# Antibody side chains at the surface of a PadR domain

The binder, an antibody Fv, covered a helical surface and its adjoining loops on the PadR N-terminal domain-containing transcription regulator from the TACK group. Basic side chains mingled there with hydrophobic patches. All structures and binding outcomes described here came from computation rather than experiment.

Target sequence: MNNSELVRIEWTMFRGMFRLLILSILERSMMKGYHILKVIRQLTGRKPSMSTIHDILTELENKKLIKSITTQTGEKYYQITDIGKRVLNDIRARYKSRIIDILNLVFG

Starting Fv: VH: QVQLKQSGAELVRPGASVKLSCKASGYTDDVYFMNWLKKRPGQGLEWIARILPVLGIAYYNENFKDKATLTAEKSSSNVYMQLSSLTSEDSAVYFCARTQNSDTEEKSYIMDVWGTGTTVTVSS VL: DIVMTQSQKFMSTSGGDRVSITCKTSQNVGNSVAWFQQKPGQSPKLLIYSASNRYTGVSDRFTGSGSGTEFIFTISYAQSEDLADYFCHQQASAPRTFGAGTKLELK

Structure prediction before any mutation:
Amino acid sequence: MNNSELVRIEWTMFRGMFRLLILSILERSMMKGYHILKVIRQLTGRKPSMSTIHDILTELENKKLIKSITTQTGEKYYQITDIGKRVLNDIRARYKSRIIDILNLVFG
Amino acid sequence: QVQLKQSGAELVRPGASVKLSCKASGYTDDVYFMNWLKKRPGQGLEWIARILPVLGIAYYNENFKDKATLTAEKSSSNVYMQLSSLTSEDSAVYFCARTQNSDTEEKSYIMDVWGTGTTVTVSS
Amino acid sequence: DIVMTQSQKFMSTSGGDRVSITCKTSQNVGNSVAWFQQKPGQSPKLLIYSASNRYTGVSDRFTGSGSGTEFIFTISYAQSEDLADYFCHQQASAPRTFGAGTKLELK
């Protein structure tokens, strides 16, 4: 049996969610990148690399959906912006019911 | 070393509500699930719910979703469980337990640190 | 819900003997079983996770084995400090469920 195809499907499923997950996490609490990684692990059971998380954080920051804040001790925190909150809420308003219907079909 | 301190015993009347607390102490990673469990004499433990305090989100055993409500205070490392509409069936020892945040999936969802338990007695 | 059955409610030891406790599950749980020890008035203590892995600091006298629907917890030579309640726990499927326990007693 070809386990590489199952792994590919699983990876695609979670990677497509990480941007929305990160925005939703940061909507609730600002936090460091490794805390975001740990939250994703706890919620999904997937172990994305820190570089994968960093790349997504950089992308989201370049799009001004999040911003970073550096403390006096040099610790870097991420925070959702007002633009990011609006984008997240627009996605929820447009797609929440459709996504729930899709997930019900997929998982029963 | 993480320790979980639970609030003291409660004697309550039927129909009332009670709020139990669990405080994490000791330096550790602040991303964890806190679980709540019920133990009645002669019966196995029942898993009630878990909360991710950093986000304040909770997940419930369907059998307890109308009985229990979990909350967390991020600043104090306190997690709370409120039990509502108490009956004699709710008389039990209630434990909080932390789920380990592990690098391996095998260690994920392991309840490695437990509180000492809080006895709730519902009198008639 | 996945039912966790420990058929022996009590087990006896005279000390120094091998004690084995069985846990059967109503559905396949892979290796997602943990074993706990609980002494009177104390909180549960994790001994074994993922069916066969000892948790940090746990004596090598405690072993676990099995997969699927049948799991075995073994104390290779029981000591007086091992007198306790032992219960299995599955972590494969919500709601997470527990066995009713097996009490190890002095003969």

HC and LC denote the heavy and light chains, numbered sequentially along each chain; residues without a prefix belong to the target. The starting contacts came from the HC loops: CDR-H1 lay along H35, K38, V39, Q42 and L43, CDR-H2 met I25, R28 and L43, and CDR-H3 reached K38, R41, Q42 and K47. Each design was built from, and compared with, the best one so far, called the template.

## HC S102K and D103R

With HC S102K and D103R in CDR-H3, the design ranked level with the template. HC D103 had formed a salt bridge with R41 and a backbone hydrogen bond with K47, whereas arginine only grazed the target. New contacts, including a backbone hydrogen bond between HC K102 and R41, may have compensated.

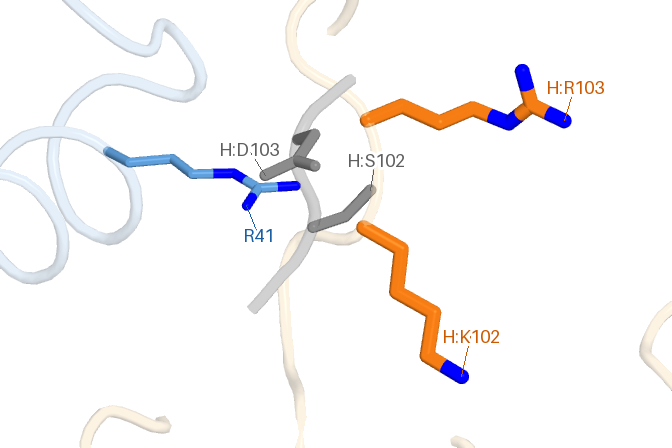
HC S102K and D103R near R41, with the old binder laid onto the new pose, old side chains gray, new ones orange and target residues blue. The close-ups each come from a single predicted structure, whose polar contacts are dashed; some don't hold up in repeat predictions, and the text doesn't count them.

## HC F33H and N101D

Predicted affinity decreased with HC F33H and N101D. In CDR-H1, phenylalanine had rested against Q42 and L43; the more polar histidine hydrogen-bonded to Q42 but left L43. HC D101 lost the asparagine's packing against K38 and Q42. Either loss could have been responsible.

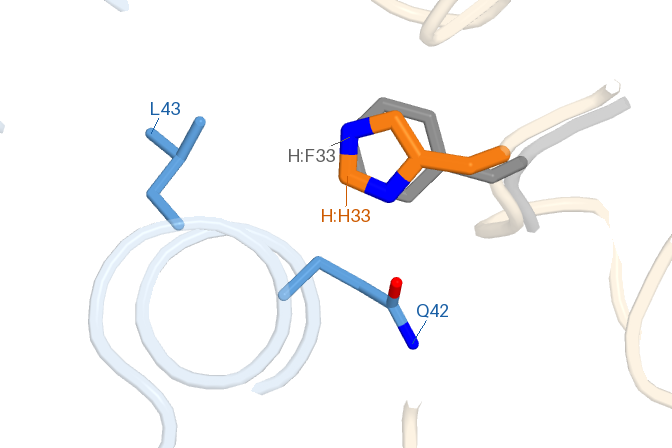
HC F33H beside Q42 and L43.

## HC I57S and N101L

HC I57S and N101L left the ranking about the same. The small serine in CDR-H2 gave up isoleucine's contact with R28. HC L101 lay against R41, G45 and K47 and made a backbone hydrogen bond with Q42, so gains and losses may have balanced.

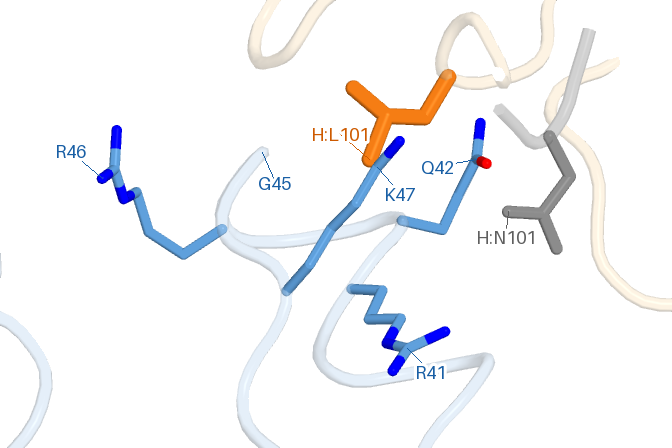
HC N101L among R41, Q42, G45, R46 and K47, with the old binder laid onto the new pose.

## HC Y32D and L55E

The design carrying HC Y32D and L55E ranked far worse, and no reliable complex was predicted. HC Y32 had only brushed Q42, but HC L55 had nestled against I25 and R28. A carboxylate plausibly suited that greasy contact poorly, despite the nearby arginine.

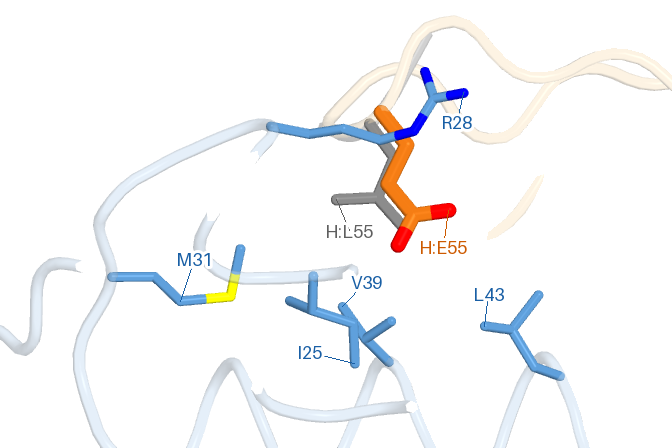
HC L55E near I25, R28, M31, V39 and L43, with the variant laid onto the earlier design's pose.

## HC Y32F and V54M

Predicted affinity held steady after HC Y32F and V54M. HC F32 remained as marginal to Q42 as tyrosine had been. The longer methionine reached M31 and H35, where valine had made little contact, but HC D29 lost its salt bridge with K38.

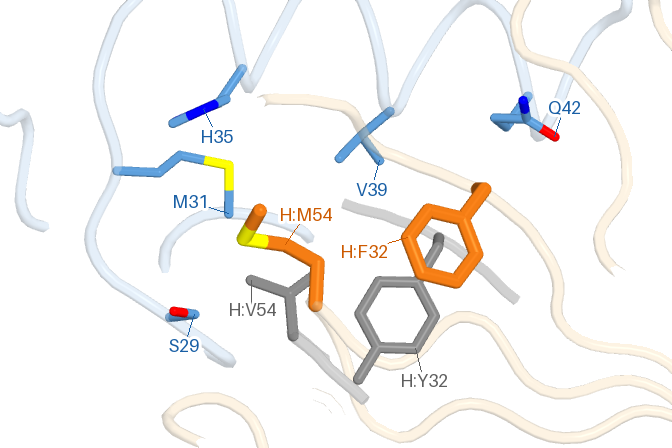
HC V54M and Y32F with S29, M31, H35, V39 and Q42.

## HC F33Y and D103E

Combining HC F33Y and D103E made little difference to the ranking. Tyrosine kept the ring's contact with Q42 but not L43. Glutamate, longer than aspartate, formed salt bridges with both R41 and K47, yet the pair brought no net benefit.

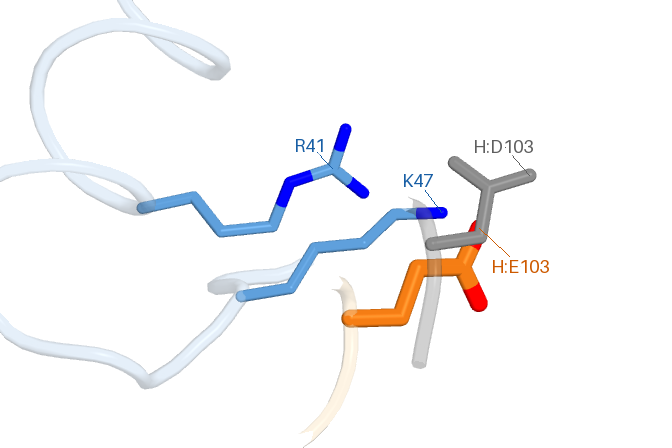
HC D103E with R41 and K47.

## HC L52V and N101S

HC L52V and N101S caused a large decrease in predicted affinity, leaving the binding pose uncertain. Both shortened a side chain: HC L52 had lightly touched V39 and L43, and HC N101 had leaned on K38 and Q42. Lost packing or loop support was possible, but the contacts could not settle the cause.

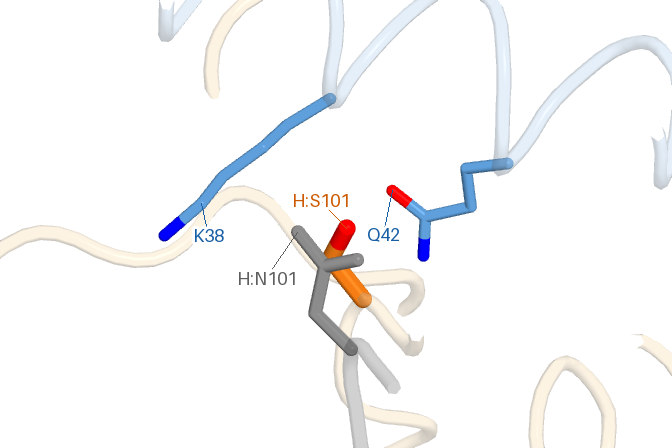
HC N101S near K38 and Q42.

## HC L55F and S102Y

With HC L55F and S102Y, the design ranked far worse and could not be placed dependably on the target. Bulky rings replaced the leucine against I25 and R28 and the serine skirting R41. Either might have crowded the interface.

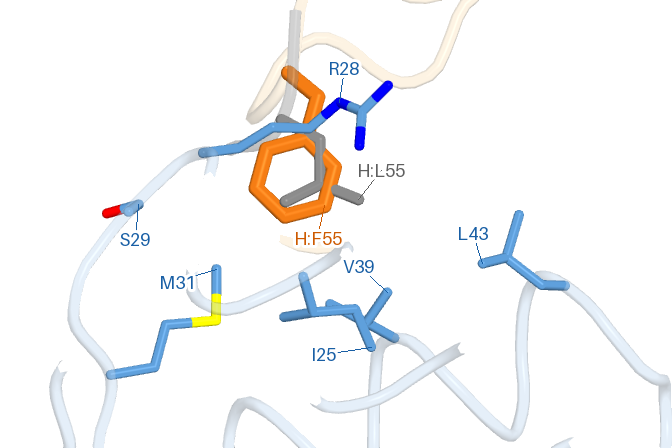
HC L55F near I25, R28, S29, M31, V39 and L43.

## HC Q100V and S102D

Predicted affinity increased with HC Q100V and S102D, and this design became the template. Glutamine had scarcely reached Q42, and valine made no lasting contact. HC D102 made a backbone hydrogen bond with R41, while HC E105 settled against G45. Since HC K102 had also made such a bond without a gain, charge complementarity or a change in loop shape seemed a likelier explanation.

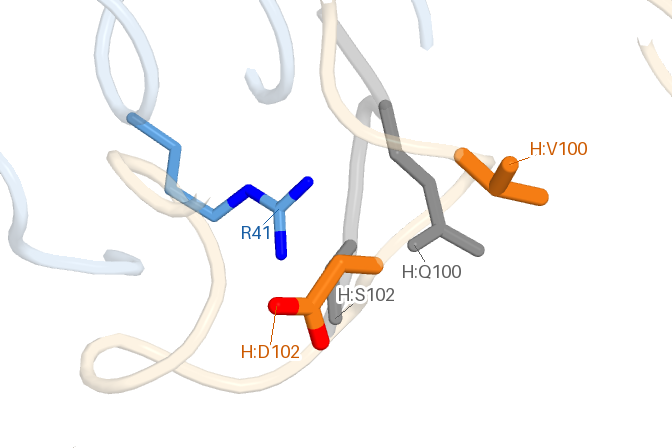
HC S102D and Q100V near R41.

## HC I57F and K107F

The design with HC I57F and K107F ranked better, and both replacements were carried forward. At HC 57, contact shifted from R28 to L43. HC K107 had made no stable contact, but phenylalanine lay against F14, G45 and R46, and its backbone hydrogen-bonded to that of G45. Exchanging a positive charge for a ring plausibly suited this aromatic and basic patch, although neither replacement was tested alone.

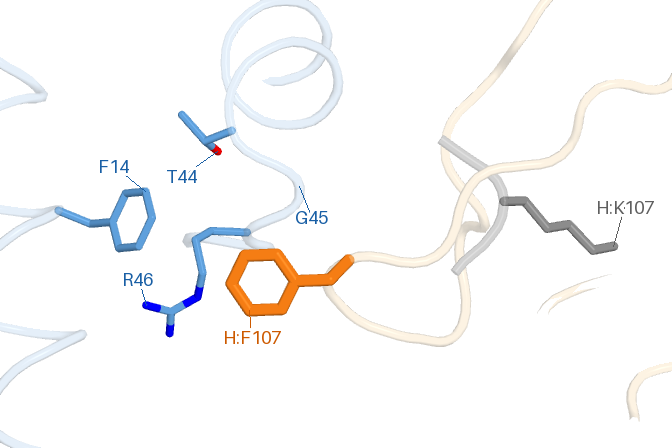
HC K107F with F14, T44, G45 and R46, with the old binder laid onto the new pose.

## HC V31A and N101P

HC V31A and N101P decreased predicted affinity. Valine had covered K38, V39 and Q42; alanine packed only against K38, though it added a backbone hydrogen bond with Q42. In this template HC N101 hydrogen-bonded to Q42, and proline, which has no amide hydrogen to donate, touched Q42 without those bonds. Both losses may have counted.

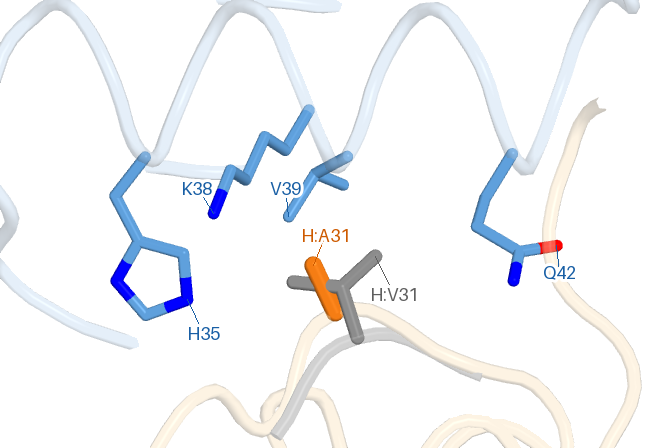
HC V31A with H35, K38, V39 and Q42.

## HC D103S and F107L

The ranking hardly moved for HC D103S and F107L. HC 103 was by now peripheral, grazing K47 as either residue. Leucine lost the ring's contacts with F14 and R46 but kept the packing and backbone hydrogen bond at G45, suggesting that an aromatic ring was not essential.

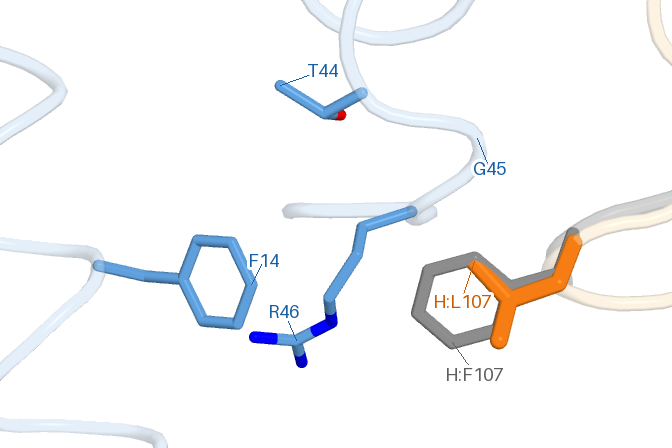
HC F107L with F14, T44, G45 and R46.

## HC Y32D and E106D

HC Y32D and E106D left predicted affinity essentially unchanged. HC E106 had formed a salt bridge with R46 and a hydrogen bond to the K47 backbone, and the shorter aspartate kept neither. Renewed CDR-H2 contacts with R28 may have offset this. HC D32 still just brushed Q42, and its tolerance here pointed to HC L55E as the likelier cause of the earlier decrease, albeit on another template.

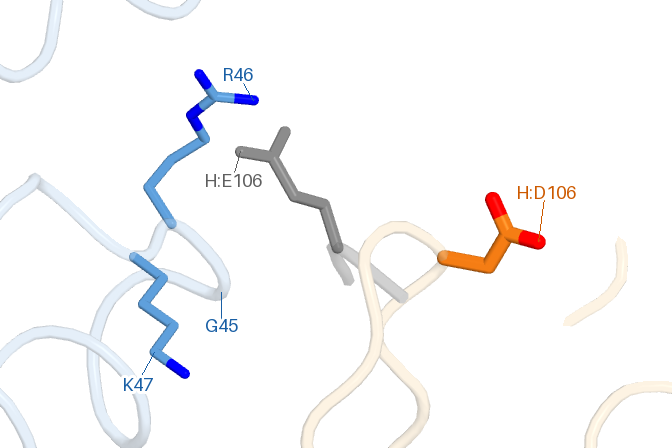
HC E106D near G45, R46 and K47.

## HC N101Y and E106Y

Introducing HC N101Y and E106Y made the design rank far worse. HC Y101 engaged Q42 and G45, but HC Y106 lost glutamate's hold on R46 and K47. HC F107 also lost its F14 contact and its hydrogen bond with G45. Because the HC 106 contacts had proved dispensable, wider disturbance of CDR-H3 was the more plausible cause.

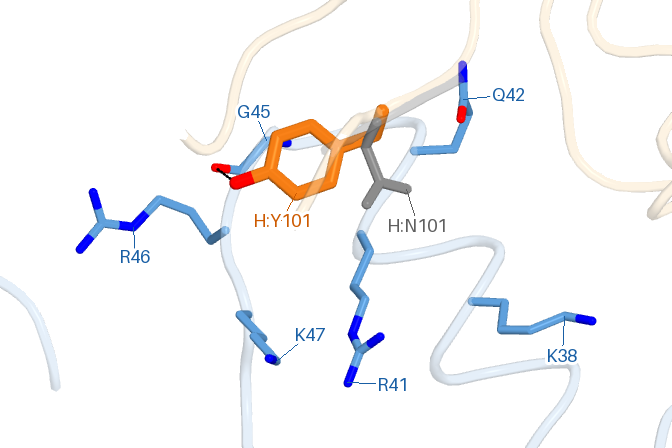
HC N101Y with K38, R41, Q42, G45, R46 and K47.

## HC N101D and D102E

Predicted affinity decreased sharply with HC N101D and D102E. HC D101 traded asparagine's hydrogen bonds with Q42 for a salt bridge with K47. HC E102 lost the backbone hydrogen bond that aspartate made with K47 in this template, and CDR-H1 lost contacts with H35 and L43. Extra negative charge apparently could not substitute for fit.

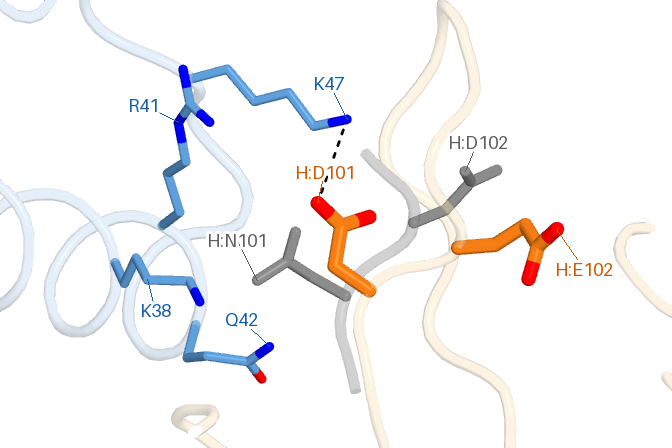
HC N101D and D102E with K38, R41, Q42 and K47.

## The resulting design

The best design carried HC I57F, Q100V, S102D and K107F, with the LC unchanged. It ranked far better than the start, and its interface was predicted with moderate confidence.

Final Fv: VH: QVQLKQSGAELVRPGASVKLSCKASGYTDDVYFMNWLKKRPGQGLEWIARILPVLGFAYYNENFKDKATLTAEKSSSNVYMQLSSLTSEDSAVYFCARTVNDDTEEFSYIMDVWGTGTTVTVSS VL: DIVMTQSQKFMSTSGGDRVSITCKTSQNVGNSVAWFQQKPGQSPKLLIYSASNRYTGVSDRFTGSGSGTEFIFTISYAQSEDLADYFCHQQASAPRTFGAGTKLELK

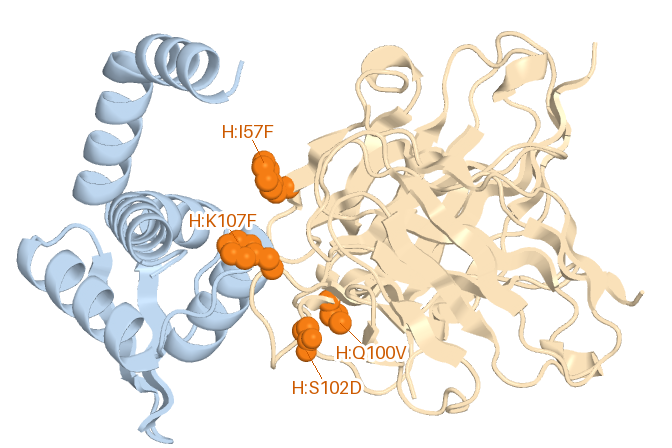
The whole final complex, with the target pale blue, the binder pale orange and the side chains that differ from the start as orange spheres.

## What the predictions favored at this surface

The predictions favored hydrophobic cover around a hydrogen-bonded center at Q42. HC V31 covered K38, V39 and Q42, HC F33, L52 and F57 gathered at L43, and HC L55 met I25 and R28. HC T99, N101 and Y109 bonded to Q42, while phenylalanine or leucine at HC 107 fitted against G45. Around these, HC D29 paired with K38, HC D30 with H35, HC D102 with K47 and HC E106 with R46, although the salt bridges could be lost at little predicted cost.

HC 32 and 103 tolerated varied side chains. Since replacements came in pairs, the cautions were provisional: the predictions argued against charge or aromatic bulk at HC 55, smaller residues at HC 31 and 52, and tyrosine or glutamate at HC 102. At HC 101 they favored keeping asparagine, with leucine the only alternative tried that held its rank.